The target was a phosphocarrier protein from Alphaproteobacteria, or possibly one domain of it, and the binder was a nanobody of 122 residues, numbered sequentially along its chain. All structures and effects on binding described here, however plausible, were computed rather than measured.

Target sequence: MTDRCVTLCNERGLHARASAKFVRLAGEFDAEVTVDKAGQSVVGTSIMGLMLLAAACGEAIRIRAEGPEAEAAVAALADLVGRGFDE

Starting nanobody: QVQLQESGGGLVQAGGSLRLSCAASGRTFGIRYMGWFRQAPGKEREFVAAVSTSDGSTYNADSVKGRFTISRDNAKNTVSLQMNSLKPEDTAVYYCAAEVFDARTRLPYLYWGQGTQVTVSS

The predicted pose of the binder on its target:
Amino acid sequence: MTDRCVTLCNERGLHARASAKFVRLAGEFDAEVTVDKAGQSVVGTSIMGLMLLAAACGEAIRIRAEGPEAEAAVAALADLVGRGFDE
Amino acid sequence: QVQLQESGGGLVQAGGSLRLSCAASGRTFGIRYMGWFRQAPGKEREFVAAVSTSDGSTYNADSVKGRFTISRDNAKNTVSLQMNSLKPEDTAVYYCAAEVFDARTRLPYLYWGQGTQVTVSS
Repeated sequence: MTDRCVTLCNERGLHARASAKFVRLAGEFDAEVTVDKAGQSVVGTSIMGLMLLAAACGEAIRIRAEGPEAEAAVAALADLVGRGFDE
Repeated sequence: QVQLQESGGGLVQAGGSLRLSCAASGRTFGIRYMGWFRQAPGKEREFVAAVSTSDGSTYNADSVKGRFTISRDNAKNTVSLQMNSLKPEDTAVYYCAAEVFDARTRLPYLYWGQGTQVTVSS
């Protein structure tokens, strides 16, 4: 299992469009992605799951992955979050 | 394609209660979550409450925990939001949302209602 904590830097945080971008990218990898915040865990392929974490700008999430491409998935997703979902 | 219709909004005094309802129609097979978001003028749309269709688990934002209760009628694809102890800061347009998982594409799709206004006066 590979994991990384990242801090959201886009003004709107894990809103609908950001969550959709996350889900699209996560789906490109042969890996099972999980996102954690404040004791809650959601699958990285659920838009509403990500939104219900209510992660705002300046808050951290933990991205975890398992599977053949887990390291690549975590790196790509962390990069997406670090770019503020290109917003 | 899923259509969502909210009802039950209105004007209420602080401390009062309202009950919102949302009915889903169309291609409702595959709905994984139904829930509510809200948006006050000049603010971002924020999560309020959701229910999982798979196990019935409910989720509430911290700001409404203990005051709002989401429930779902599985047979009707309808969710309700009971809002008690309303405060002026709860004033917003409330949007019903549903996440549909499409087994063919293996992708989630998020659908929104048109919104219903809730106004809480002091």

The site on the target comprised two helical stretches, V23 to G27 and I47 to L52, the strand residues Q40, V42 and V43, and the loop residues F29, A31, T45 and S46. Each step mutated the best design so far, termed the parent sequence, and was judged against it.

The first step changed G to V at position 35 in CDR1 and A to L at position 98 in CDR3. Both original residues only grazed the target's M48. On this prediction, the pair would make binding stronger. V35 lay against M48, plausibly filling space left by glycine, while L98 made no lasting contact. The binder's R32, F101 and R106 gained contacts around the target's T45 and G27, whereas its F37, E44 and A97 lost theirs. The credit could not be divided, and both mutations entered the parent sequence.

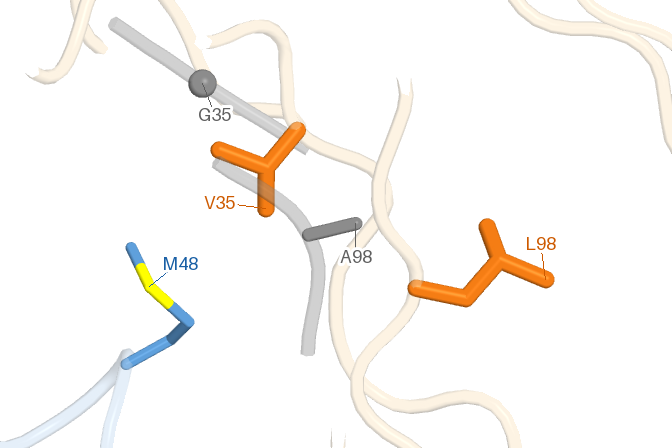
G to V at position 35 and A to L at position 98 near the target's M48, with old side chains in gray, new ones in orange and target residues in blue. In every panel, a dashed line is a polar contact in that particular model; the text follows the consensus of the predictions, so the two can differ.

Next, CDR3 received E to Q at position 99 and P to S at position 108. E99 had hydrogen-bonded to the target's S46 and to the backbone of I47 and M48, and P108 had rested on V23, T45 and I47. The modelled binder gripped the target far less firmly than the parent. It adopted a different pose, with Q99 bonded to the target's backbone at L52 and S108 to K37. A carboxylate suits the exposed backbone NH groups at the start of a helix, so losing it may have removed an anchor.

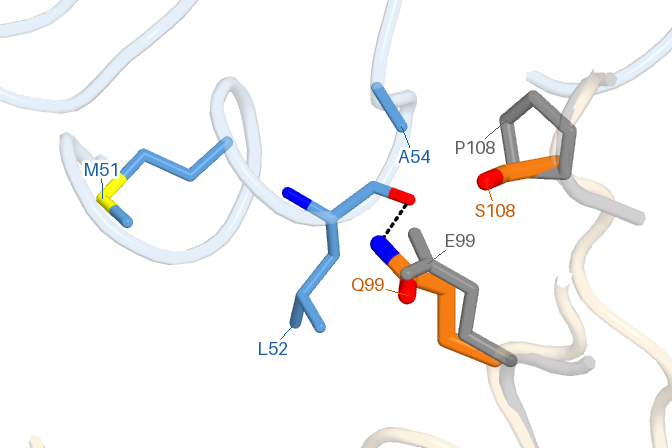
E to Q at position 99 and P to S at position 108, with the old binder laid onto the new pose beside the target's M51, L52 and A54.

In CDR1, R to N at position 32 was paired with Y to W at position 33. R32 had hydrogen-bonded to the target's T45, and Y33 had covered M48, G49 and L52. Relative to the parent sequence, the predicted interaction was much weaker. W33 kept those contacts and added a hydrogen bond to S46, but N32 no longer engaged the target and the binder's F101 left T45. Asparagine was probably too short, although the larger indole may also have contributed.

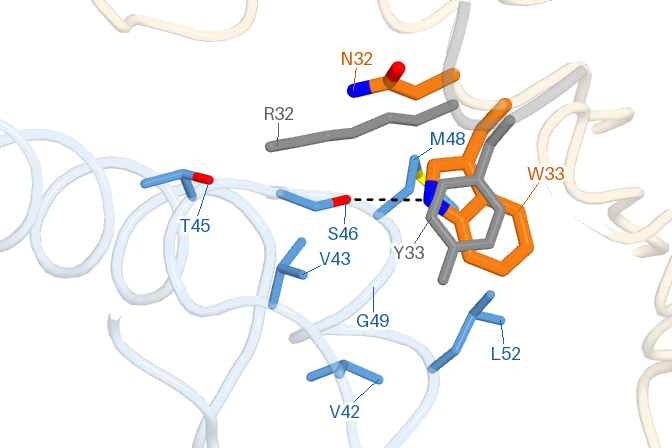
R to N at position 32 and Y to W at position 33, with the target's T45, S46, M48, G49 and L52.

The following step introduced R to W at position 106 and P to W at position 108. R106 had donated hydrogen bonds to the target's backbone at G27 and F29, while P108 sat against V23, T45 and I47. As a result, much of the predicted affinity was lost. The binder could not be placed reliably, so no new contacts could be assigned. Tryptophan could hardly have reproduced arginine's reach to several carbonyls, or the rigidity of proline.

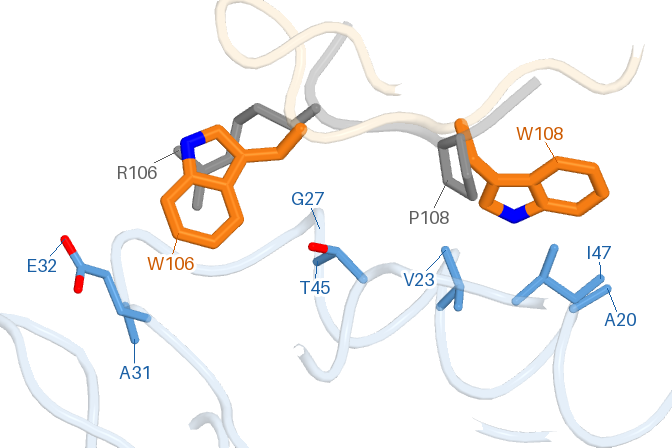
R to W at position 106 and P to W at position 108, with the target's V23, G27, T45 and I47.

V to W at position 35 was then combined with L to Y at position 107. These residues had touched the target's M48 and R24, respectively. Modelling suggested that the binder lost a great deal of affinity. Yet W35 still met M48, Y107 reached V23 as well as R24, and the binder's L110 closed on M48. The contacts did not explain the loss, though tryptophan may have crowded a position that usually faces into the nanobody's own fold.

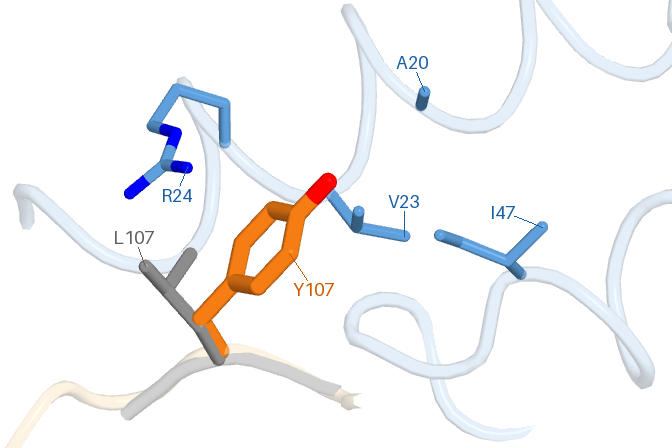
L to Y at position 107, with the target's A20, V23, R24 and I47.

R to W at position 106 was tried again, now with P to D at position 108. The parent's arginine bonded to the target's backbone at G27 and F29, and its proline lay on V23, T45 and I47. On this prediction, binding would be far weaker. No dependable arrangement of the complex emerged. Besides the lost arginine, a charge facing the target's nonpolar V23 and I47 was a likely cost.

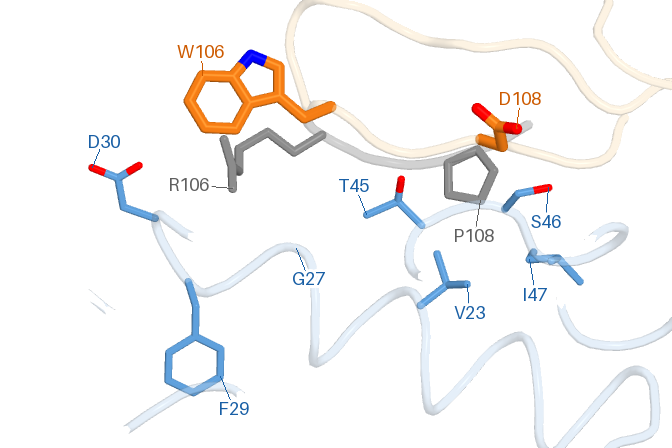
R to W at position 106 and P to D at position 108, with the target's V23, G27, F29, T45 and I47.

The next mutations were Y to F at position 33 and, in CDR2, Y to L at position 59. Both tyrosines had touched the target's L52, and Y33 also M48 and G49. They yielded a binder predicted to hold the target much less firmly. F33 retained M48 and G49 but not L52, while L59 met M51 and L52. The contacts changed only modestly, but the two hydroxyl-bearing rings may have enclosed L52 better than their replacements.

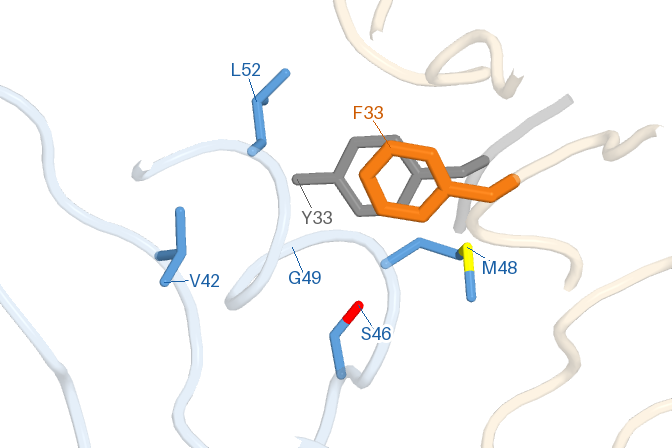
Y to F at position 33, with the target's M48, G49 and L52.

Y to A at position 33 followed, together with L to Y at position 110. Y33 had spanned the target's M48, G49 and L52, whereas L110 had only brushed M48. The computed interaction became far weaker than the parent's, and the binder's placement was uncertain. A methyl group presumably left the helix surface uncovered, and the added ring at position 110 offered no rescue.

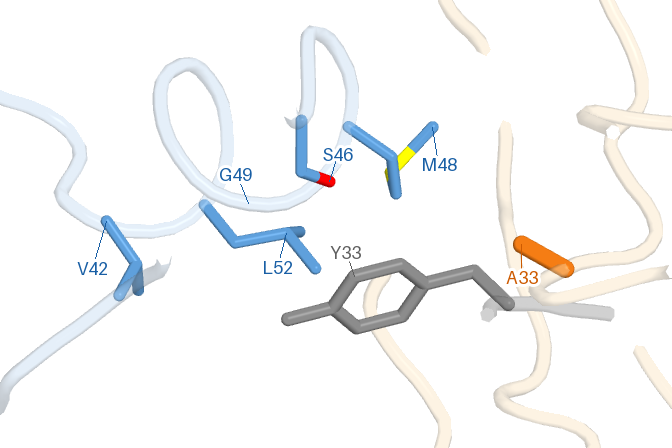
Y to A at position 33, with the target's M48, G49 and L52.

Another step made E to L at position 99 and P to T at position 108. E99 had bonded to the target's S46, I47 and M48, and P108 had contacted V23, T45 and I47. Predicted affinity fell sharply as a result, and no trustworthy complex was obtained. Leucine cannot accept hydrogen bonds, which fitted the proposed anchoring role of E99, but the proline had again been removed alongside it.

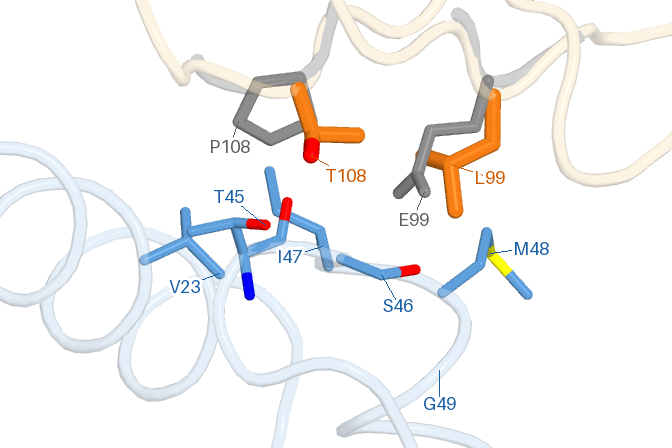
E to L at position 99 and P to T at position 108, laid onto the earlier design's pose beside the target's V23, T45, S46, I47 and M48.

CDR3 then received F to L at position 101 and L to P at position 107, whose original side chains lay against the target's T45 and R24, respectively. Modelling indicated a large loss of affinity. L101 scarcely reached T45, P107 made no persistent contact, and the binder's R32 lost a hydrogen bond to T45, although its F37 regained the target's M51. The phenyl ring may have supported this edge of the interface, and proline may have distorted the loop.

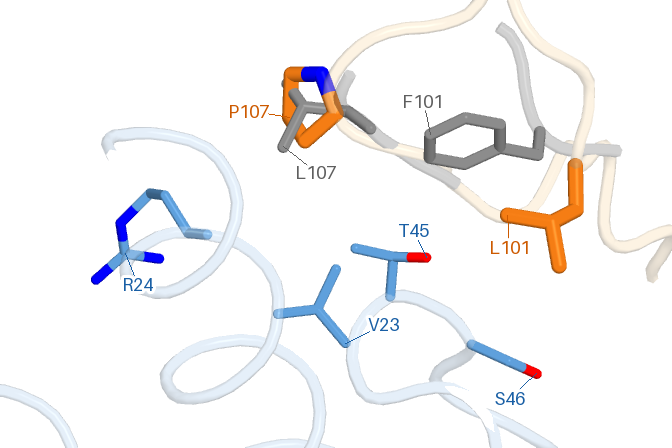
F to L at position 101 and L to P at position 107, with the target's V23, R24, T45 and S46.

Y to L at position 59 was next joined by F to V at position 101. Y59 had contacted the target's L52, and F101 its T45. On this prediction, the pair would weaken binding greatly. L59 stayed on L52, but V101 fell out of contact. The binder's R106 lost its backbone bonds and R32 a bond to T45, despite new contacts from R32 to the target's S46 and F37 to its M51. This suggested that F101 helped to position its neighbours.

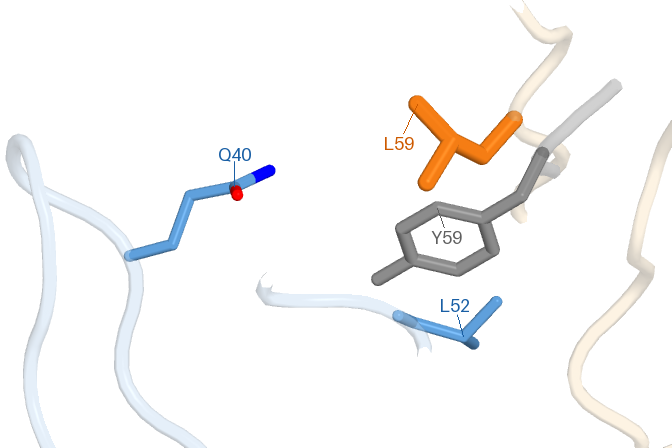
Y to L at position 59, with the target's Q40 and L52.

The subsequent step changed R to Y at position 32 and S to I at position 57. R32 had hydrogen-bonded to the target's T45, while S57 in CDR2 had no regular partner on the target. In the model, the resulting binder gripped more firmly than the parent. Y32 kept a hydrogen bond to T45 and laid its ring across V43, T45 and S46, while I57 remained out of contact. Adding surface while preserving a polar bond made tyrosine the likelier cause, though it was not tested alone. Both mutations were carried into the new parent sequence.

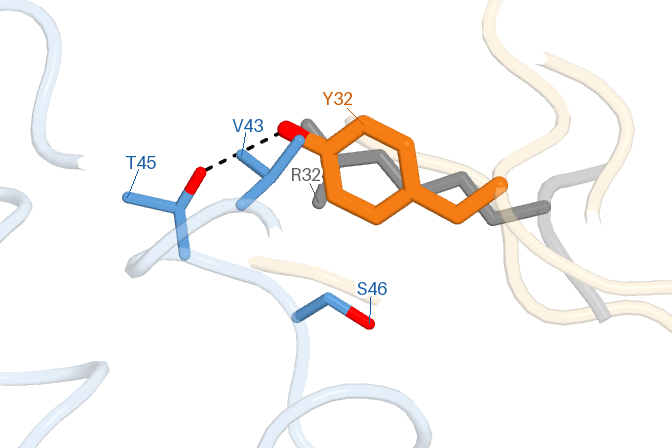
R to Y at position 32, with the target's V43, T45 and S46.

From this parent, Y to H at position 32 was combined with Y to E at position 59. Y32 had covered the target's V43, T45 and S46, and Y59 now hydrogen-bonded to Q40 besides touching L52. The predicted interaction was much weaker than the parent's, and the binder's position could not be established. Histidine probably lacked tyrosine's reach, while glutamate would have suited the nonpolar L52 poorly.

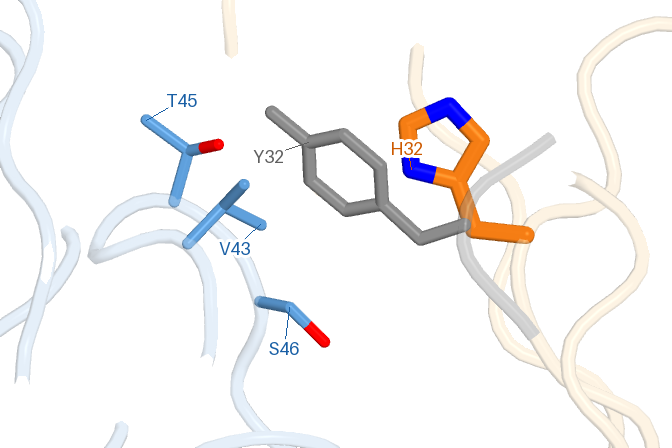
Y to H at position 32, with the target's V43, T45 and S46.

Y to K at position 32 was then paired with R to G at position 106. Y32 had lain across the target's V43, T45 and S46, and R106 had bonded to its backbone at G27, F29 and A31. A large share of the computed affinity was lost as a result. Neither replacement held on to the target. The framework's F37 met the target's M48 and M51, and E44 formed a salt bridge with its R12, but these apparently could not replace the loop contacts.

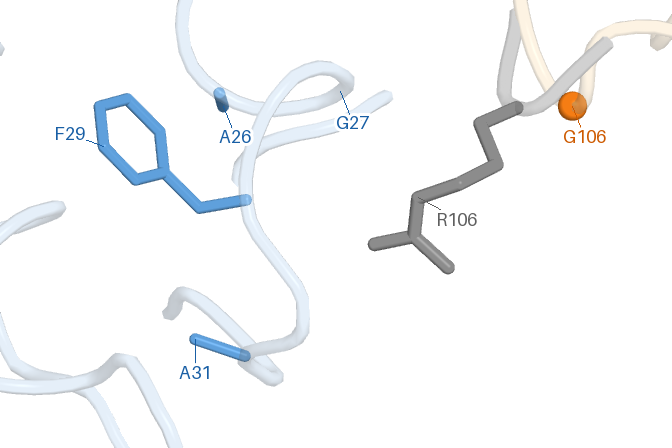
R to G at position 106, with the target's A26, G27, F29 and A31.

Y to L at position 59 was also tested with F to A at position 101. Y59 had engaged the target's Q40 and L52, and F101 its T45. Modelling suggested that affinity dropped steeply. L59 kept L52 but could not bond to Q40, and A101 was out of contact. The binder's F47 also left L52, and its R106 left G27, again consistent with these aromatic residues supporting the contacts of others.

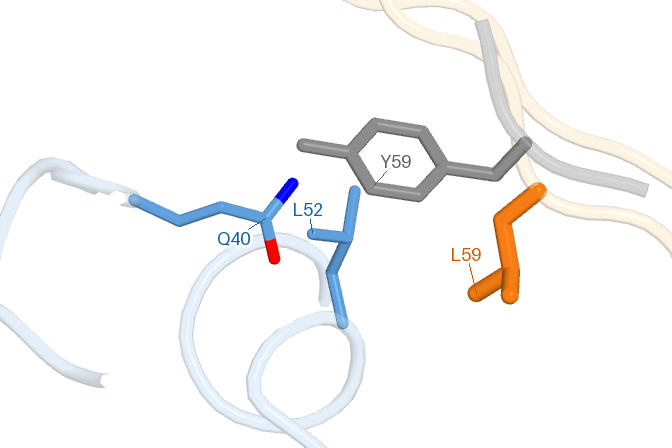
Y to L at position 59, with the target's Q40 and L52.

A further step made Y to M at position 33 and L to G at position 107. Y33 had rested on the target's M48, G49 and L52, while L107 by now only skimmed R24. On this prediction, binding would be much weaker. No well-defined complex was found. Flexible methionine was probably a poor substitute for a flat ring over G49, and glycine may have loosened CDR3.

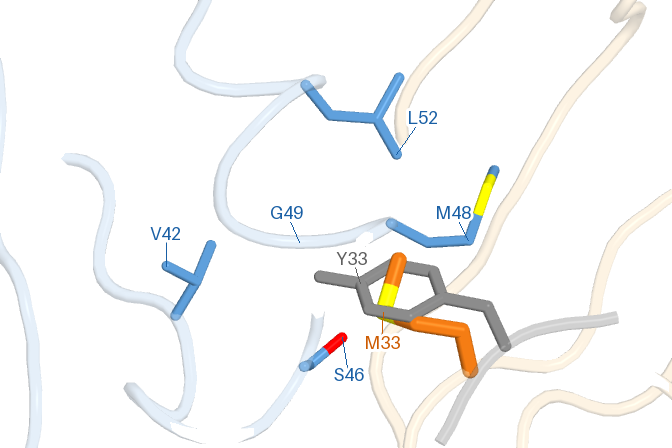
Y to M at position 33, with the target's M48, G49 and L52.

Y to G at position 33 was combined with Y to A at position 59. Between them, the tyrosines had contacted the target's Q40, M48, G49 and L52. The mutations yielded a binder with a far looser predicted grip, and its orientation remained unresolved. Removing both rings presumably stripped away much of the surface that enclosed L52.

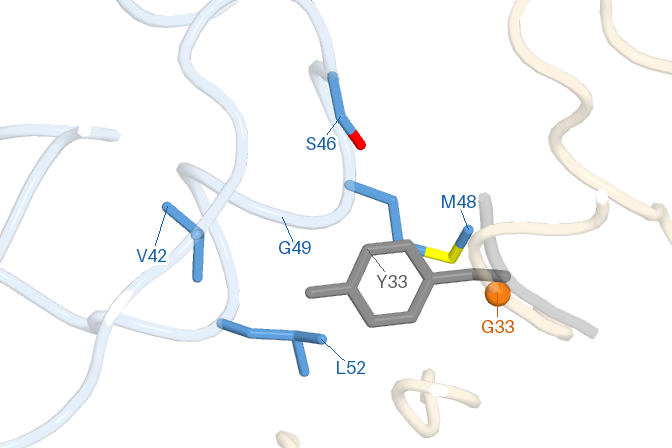
Y to G at position 33, with the target's M48, G49 and L52.

V to L at position 35 was introduced with A to Y at position 50 in CDR2. V35 had sat against the target's M48, and A50 had been at the margin of L52. Relative to the parent sequence, the modelled interaction was greatly weakened. Y50 reached L52, but L35 hardly met M48, and the binder's F47 lost both M48 and L52 while its Y59 lost L52. The larger side chains seemed to displace neighbours that already fitted well.

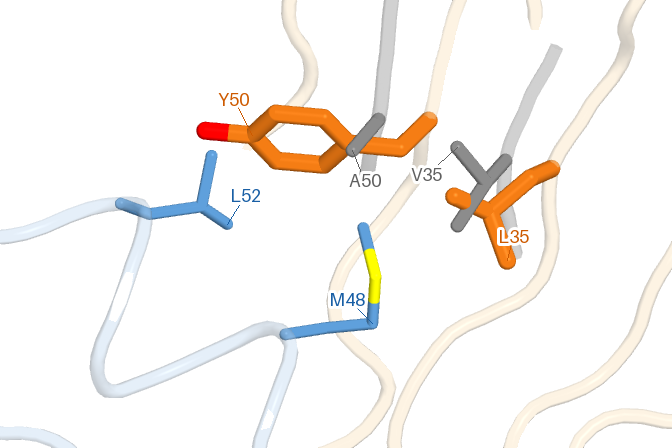
V to L at position 35 and A to Y at position 50, with the target's M48 and L52.

The best design overall therefore carried R to Y at position 32, G to V at position 35, S to I at position 57 and A to L at position 98. It was predicted to bind far more strongly than the starting nanobody, through a confidently modelled interface.

Final sequence: QVQLQESGGGLVQAGGSLRLSCAASGRTFGIYYMVWFRQAPGKEREFVAAVSTSDGITYNADSVKGRFTISRDNAKNTVSLQMNSLKPEDTAVYYCALEVFDARTRLPYLYWGQGTQVTVSS

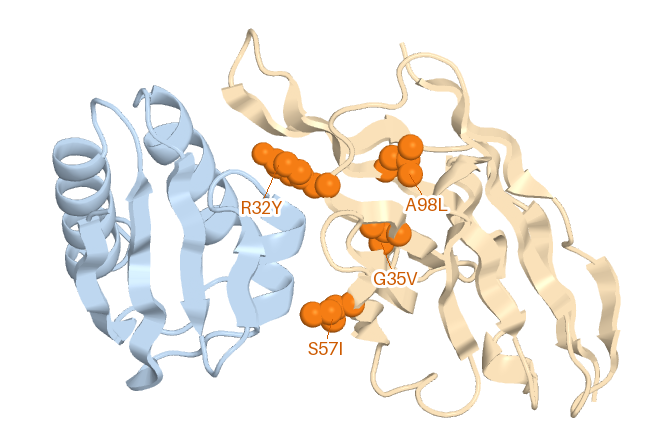
The final complex, with the target in pale blue, the binder in pale orange and the side chains that differ from the start as orange spheres.

Because mutations always came in pairs, individual preferences remained inferences. The predictions favored a close-fitting, largely aromatic surface over the target's M48 and L52, formed by the binder's Y33, F47 and Y59 with a compact valine at position 35. They also favored glutamate at position 99 for the target's S46 and the backbone of I47 and M48, and arginine at position 106 for the backbone of G27, F29 and A31. Around the target's T45, the preferred binder residues were tyrosine at position 32 and phenylalanine at position 101, with proline at position 108 against the target's V23 and I47. The changes to avoid, on these predictions, were shrinking the aromatic residues, replacing E99, R106 or P108, and adding bulk beyond V35 and A50, since a new contact did not make up for disturbing those already in place.